Target, a bacterial DUF1232 domain-containing protein: MSNIIIYQNKYNESKFWKKLYKVVKFTSIGLIEKALVLYYAAKDEATPKWAKSVIFGALGYFVFPLDAIPDIIPVAGYTDDISVLAAALATVIVYIKDEHKQKARAKVENILK

Starting antibody Fv: VH: EVQLVQSGAEVKKPGASVKVSCKASGYTFTDHSMHWVRQAPGQGLEWIGGIYIKVDLTFYRRKFQGRVTMTADTSTSTVYMELSSLRSEDTAVYYCARGGKDSPYTLDYWGQGTLVTVSS VL: DVQVTQSPSSLSASVGDRVTITCRSSQSLLHINGKNFLSWYLHKPGKAPQLLIYEASNRASGVPDRFSGSGSGTDFTLTISSLQPEDFATYYCQQGVIPLVTFGQGTKVEIK

Predicted complex (target, then binder):
Amino acid sequence: MSNIIIYQNKYNESKFWKKLYKVVKFTSIGLIEKALVLYYAAKDEATPKWAKSVIFGALGYFVFPLDAIPDIIPVAGYTDDISVLAAALATVIVYIKDEHKQKARAKVENILK
Amino acid sequence: EVQLVQSGAEVKKPGASVKVSCKASGYTFTDHSMHWVRQAPGQGLEWIGGIYIKVDLTFYRRKFQGRVTMTADTSTSTVYMELSSLRSEDTAVYYCARGGKDSPYTLDYWGQGTLVTVSS
Amino acid sequence: DVQVTQSPSSLSASVGDRVTITCRSSQSLLHINGKNFLSWYLHKPGKAPQLLIYEASNRASGVPDRFSGSGSGTDFTLTISSLQPEDFATYYCQQGVIPLVTFGQGTKVEIK
């Protein structure tokens, strides 16, 4: 987890939305939903700073490079092709609310209509 | 009181599948991960995989990838582990274990274990 | 993968002895939240494993004061200050800083 935090500097909200819309047709809905759950959790004031750092690291990794699907991080690489986003979700799971999941699901449906 | 109650012992032939259940009670089922750990005779504890119900994620140890499936039924608060293409070395006691809320990879409560015997 | 290795693999001890078991991790278990996610378990034949210590040094509920954990980063220790008859068992350390769980190979504590 500590090595994902270096990607915080690659995160930018505009880049996040650009990447998301760019890959939506070529990436599983599950990956898109996971990215959005993290995004909404990071905007929640109740999410502590350390958890936001993990989230922004994962989202920074997701947007960088802009044209590619994020690779799994080394710490997460041996049960299946665990995405960086899945590893972040597992790390900050205690701060994921139903509200975040509902907003993510609604946004995915809106994007795909 | 947190309880994890597993299904009973199984005897299987090589090549068959086994599905072990773990019924949880005494806590909010979706707030915790559930993990499966086994111990073969004369061996140590071996983590098989885990399911993070709140976010619909599963993680499997690489050696089990392709042979194991973990699912959860929130209506019955039950997790299942199915292991296919059984071999004699899969003979073991299989445990379910709950992940802690703030330490999701710390296994704070364990089921009683299910003996799975694979023999010709 | 994060590997955790215990030492010794087995030991013989008498009731009343002080017992020390070490666990070394191939990577730091110090989480960004400042906690070390290293757990210790006790396992007796025919019983489910029991959590003893979580976050390197916290005793789980109902665990006697004679059990203590210490360490940070890569090096961790479980200490039993005065071994009791019920403490003859196999002890496992376990890393939990990543989504994938790894147990040490175990330390069997036997009666001398």

The site is mostly helical. CDR-H2 lies along a hydrophobic stretch of the target that includes Ala86, Leu89, Ala90 and Ile93, and also reaches Lys34, Lys101 and the loop residue Ile96. CDR-H3 meets target Ile93, while CDR-L1 gathers around target Trp50.

All structures here are models, and all effects on binding are predicted from them rather than measured. Numbering is sequential along each chain, and the parent is the best design so far.

## Design 1: VH Lys54Ala

VH Lys54, in CDR-H2, rests against target Ile93 and Ile96 and hydrogen-bonds to the Ile96 backbone, while its own backbone bonds to target Lys101. With alanine, predicted binding is greatly reduced. No reliable pose emerges, probably because a methyl group cannot replace the long side chain's contacts.

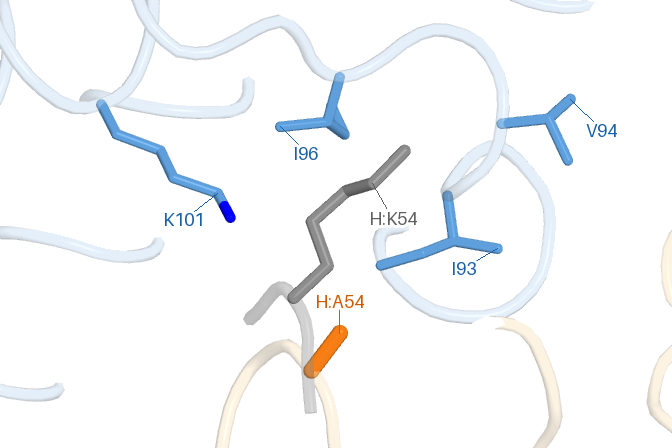
VH Lys54Ala, with the old side chain in gray, the new one in orange, and target Ile93, Val94, Ile96 and Lys101 in blue. In every panel, a dashed line is a polar contact in that particular model; the discussion ignores those that don't recur across predictions.

## Design 2: VL Ile32Pro

In CDR-L1, VL Ile32 touches target Ile5 and Trp50. Proline is predicted to be beneficial, and this design becomes the parent. The pose shifts, placing the ring against target Trp50 and Val54. Proline may steady the loop in a shape that suits this patch.

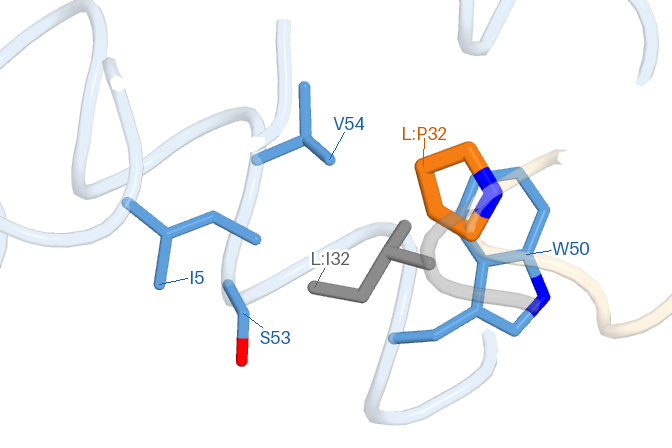
VL Ile32Pro with target Ile5, Trp50, Ser53 and Val54.

## Design 3: VH Asp102Arg

VH Asp102, in CDR-H3, only grazes target Val94. Computed binding goes down with the charge reversal. Arginine makes the same marginal contact, so the contacts do not explain the loss.

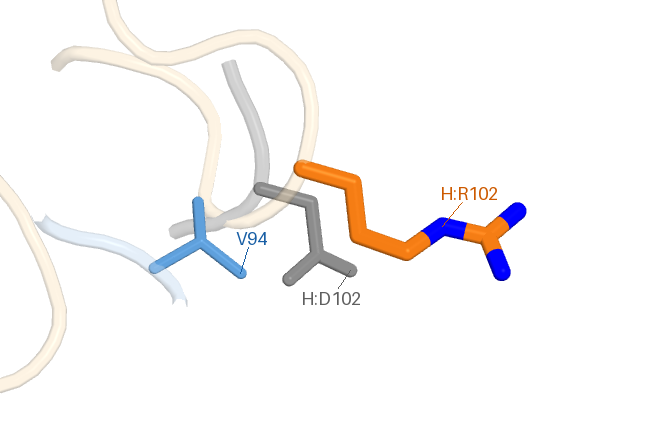
VH Asp102Arg beside target Val94.

## Design 4: VL Asn33Gln

VL Asn33 sits against target Trp50. Glutamine gives a lower predicted affinity, and the complex cannot be placed with confidence. Since the amide is retained, the extra methylene is the likely difficulty.

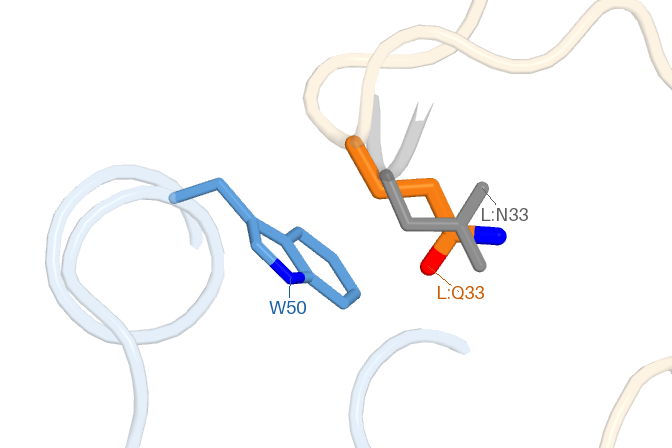
VL Asn33Gln beside target Trp50.

## Design 5: VL Ile98Arg

In the parent, VL Ile98 of CDR-L3 contacts target Ala90 and Thr91. The substitution is computed to be highly unfavorable and leaves the pose uncertain. This largely nonpolar helix face probably offers little to compensate a buried charge.

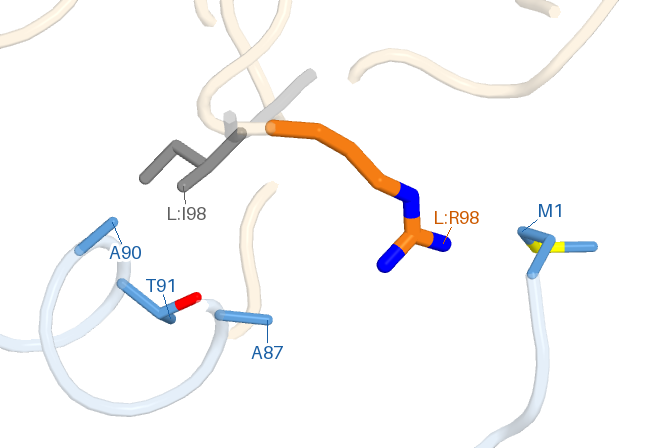
VL Ile98Arg with target Met1, Ala87, Ala90 and Thr91.

## Design 6: VL His31Ala

VL His31 also leans on target Trp50. Computed binding goes down sharply with alanine, and no dependable pose results. The imidazole likely gives the indole a packing surface that a methyl group cannot.

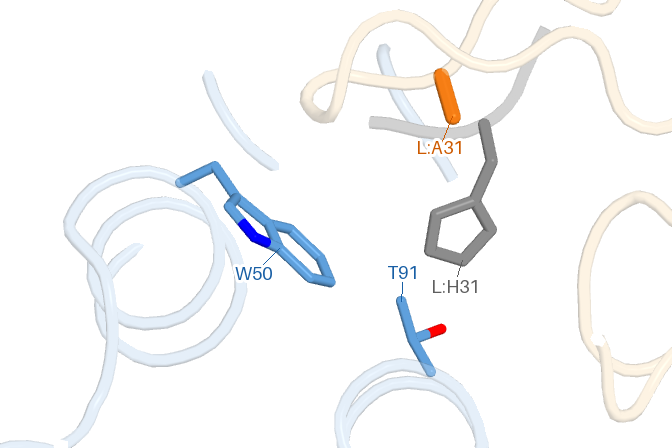
VL His31Ala with target Trp50 and Thr91.

## Design 7: VH Leu57His

VH Leu57, in CDR-H2, lies against target Lys34, Ala86 and Leu89. Histidine is predicted to be strongly deleterious. The model settles on no clear arrangement; a rigid, polar ring may fit poorly so close to the helix.

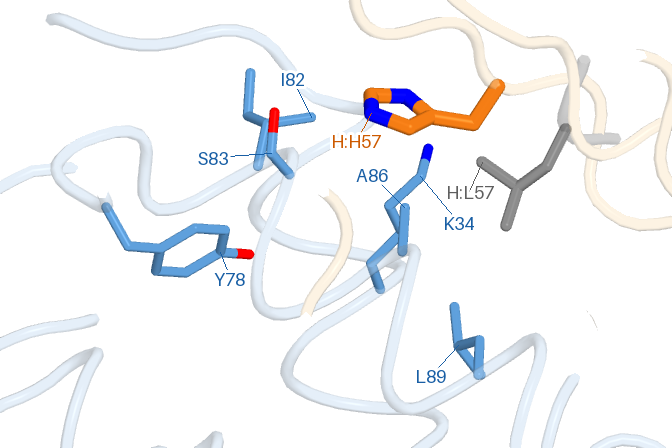
VH Leu57His with target Lys34, Tyr78, Ile82, Ser83, Ala86 and Leu89.

## Design 8: VH Leu57Ala

The same leucine, touching target Lys34, Ala86 and Leu89, now becomes alanine. Predicted binding is improved, and the substitution joins VL Pro32 in the parent.

Alanine keeps only the Ala86 contact, but its neighbors gain: VH Tyr52 meets target Ala90, VH Phe59 meets target Ala87, and the VH Asp56 backbone hydrogen-bonds to target Lys34. A small side chain seems to let the loop seat more closely than either leucine or histidine allows.

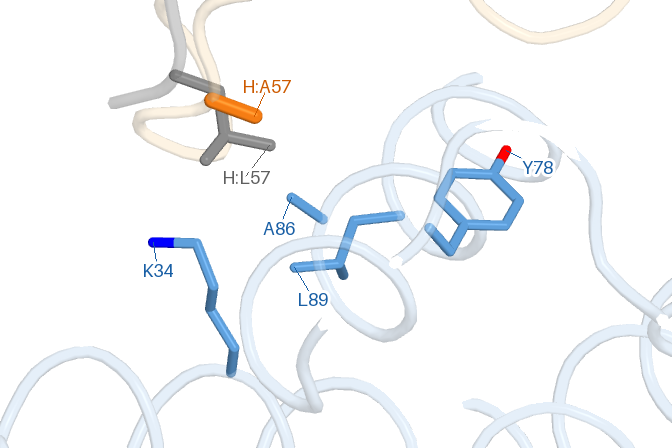
VH Leu57Ala with target Lys34, Tyr78, Ala86 and Leu89.

## Design 9: VL Asn33Tyr

An aromatic ring replaces the amide of VL Asn33, which contacts target Trp50. Predicted affinity is much lower, with no trustworthy pose. Tyrosine could in principle stack on tryptophan, but there may be too little room here.

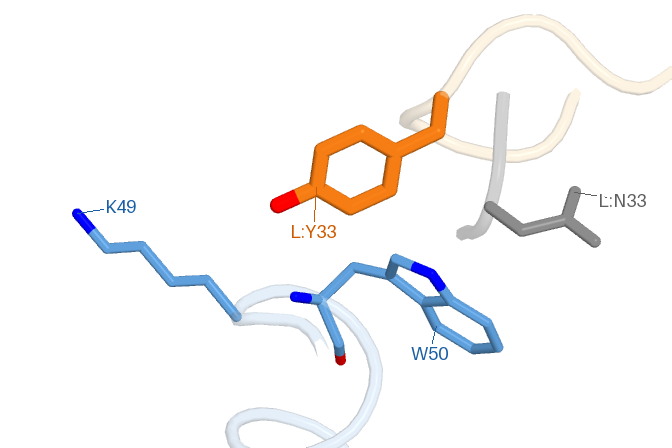
VL Asn33Tyr laid onto the parent's pose, with target Lys49 and Trp50.

## Design 10: VH Lys54Asp

In the current parent, VH Lys54 touches target Ile93 and Ile96, hydrogen-bonds to both backbones, and keeps its backbone bond to target Lys101. Aspartate is computed to be very unfavorable. The pose is unresolved, plausibly because a short carboxylate can neither span the isoleucines nor donate hydrogen bonds to their carbonyls.

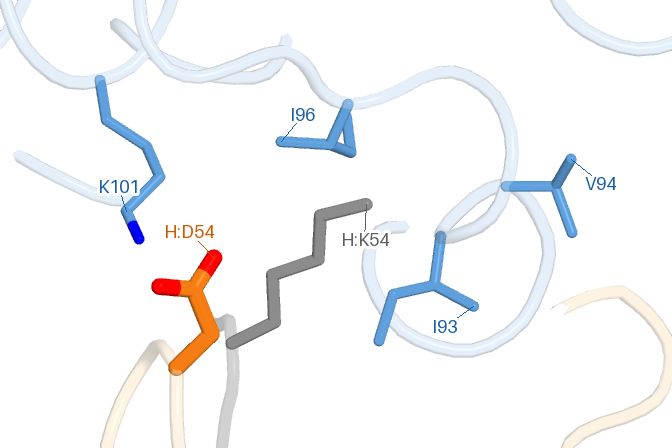
VH Lys54Asp laid onto the parent's pose, with target Ile93, Val94, Ile96 and Lys101.

## Design 11: VL Val101Phe

VL Val101, in CDR-L3, has no consistent contact with the target. With phenylalanine, computed binding goes up substantially, and the substitution is carried forward.

The new ring has no consistent target contact either. Elsewhere, VH Tyr105 gains a hydrogen bond to the backbone of target Ala90, and VH Val55 loses contact with target Ile93. The effect appears indirect, perhaps through VH–VL packing that repositions CDR-H3, though the contacts do not establish this.

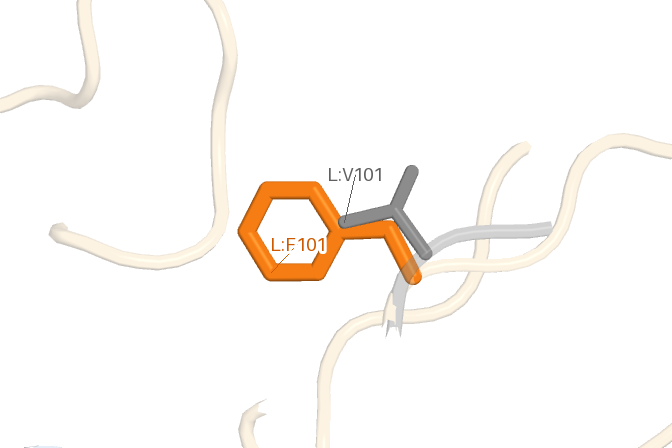
VL Val101Phe, with no target residue near enough to be drawn.

## Design 12: VH Lys54Gln

VH Lys54 still lies across target Ile93 and Ile96, bonding to the Ile93 backbone and, through its own backbone, to target Lys101. Predicted binding is reduced with glutamine.

Glutamine retains the Ile93 packing and the Lys101 bond, but loses the Ile93 hydrogen bond and the Ile96 contact. VH Val55 also trades target Ile96 for Ile93. Together with alanine and aspartate, this suggests that the position relies on lysine's reach and terminal ammonium group.

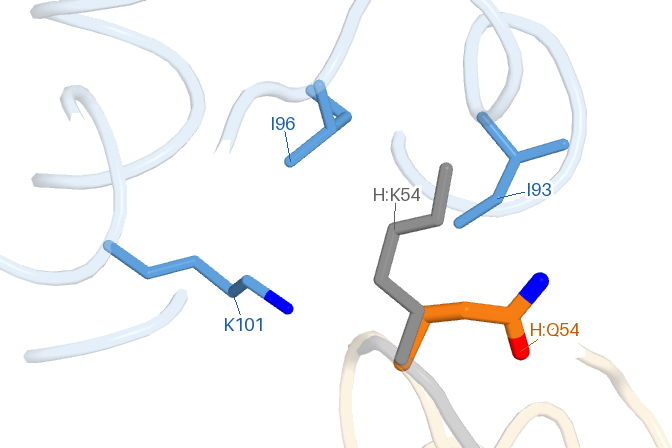
VH Lys54Gln with target Ile93, Ile96 and Lys101.

## Design 13: VL Asn33Leu

VL Asn33, still against target Trp50, becomes a nonpolar residue of similar shape. The change is predicted to be severely deleterious and yields no convincing pose. Given glutamine and tyrosine as well, both compactness and the placement of the amide probably matter, perhaps for the loop's conformation.

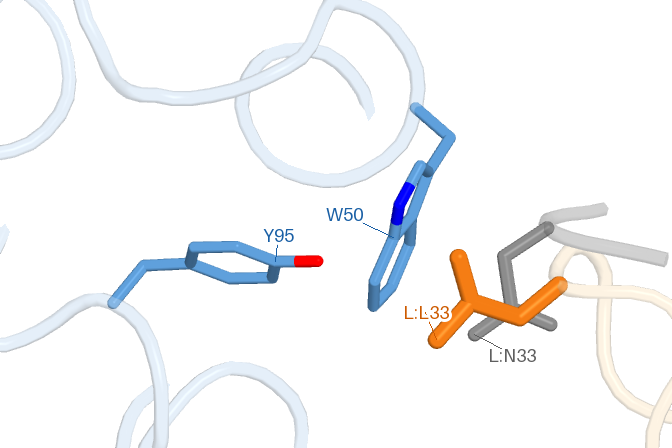
VL Asn33Leu with target Trp50 and Tyr95.

## Design 14: VH Asp56Glu

VH Asp56 hydrogen-bonds through its backbone to target Lys34. Predicted affinity is lower with glutamate. The bond persists and VH Val55 regains contact with target Ile93, but the longer side chain brings its carboxylate near target Glu33. Repulsion between the two is the likely cost.

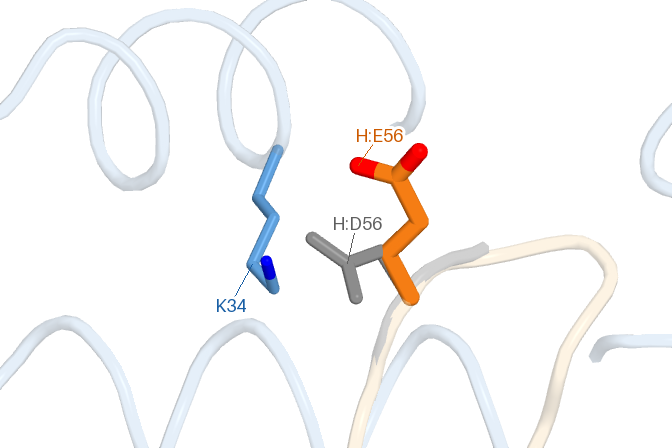
VH Asp56Glu beside target Lys34.

## The best design and what the target favors

Design 11 is the best overall, with predicted binding greatly improved over the start. It carries VH Leu57Ala + VL Ile32Pro + VL Val101Phe.

Its sequence: VH: EVQLVQSGAEVKKPGASVKVSCKASGYTFTDHSMHWVRQAPGQGLEWIGGIYIKVDATFYRRKFQGRVTMTADTSTSTVYMELSSLRSEDTAVYYCARGGKDSPYTLDYWGQGTLVTVSS VL: DVQVTQSPSSLSASVGDRVTITCRSSQSLLHPNGKNFLSWYLHKPGKAPQLLIYEASNRASGVPDRFSGSGSGTDFTLTISSLQPEDFATYYCQQGVIPLFTFGQGTKVEIK

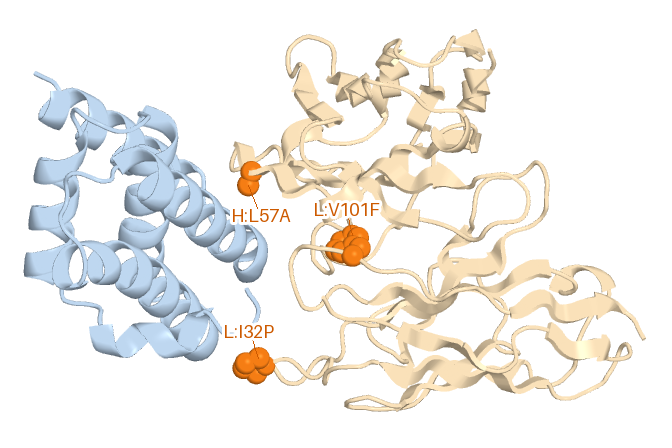
The whole final complex, with the target in pale blue, the binder in pale orange, and side chains that differ from the start as orange spheres.

In this confidently modelled interface, VH covers the target's hydrophobic stretch from Ala86 to Ile96 using Tyr52, Val55, Phe59 and Pro104, while VH Tyr105 bonds to the backbones of target Ala90 and Thr91. None of these binder positions is varied here. Among those that are, the predictions favor lysine at VH 54, where it combines nonpolar packing with a hydrogen bond to the target backbone. They also favor a small alanine at VH 57 and nonpolar isoleucine over arginine at VL 98.

Around target Trp50, the preferred set is the ring of VL His31, the rigid VL Pro32 and the short amide of VL Asn33. Away from direct contact, phenylalanine is favored over valine at VL 101.

The predictions argue against shortening VH Lys54, placing histidine at VH 57, removing the VL His31 ring, or making VL Asn33 larger or nonpolar. They also disfavor arginine at VH 102 and a longer acid at VH 56, where it approaches target Glu33.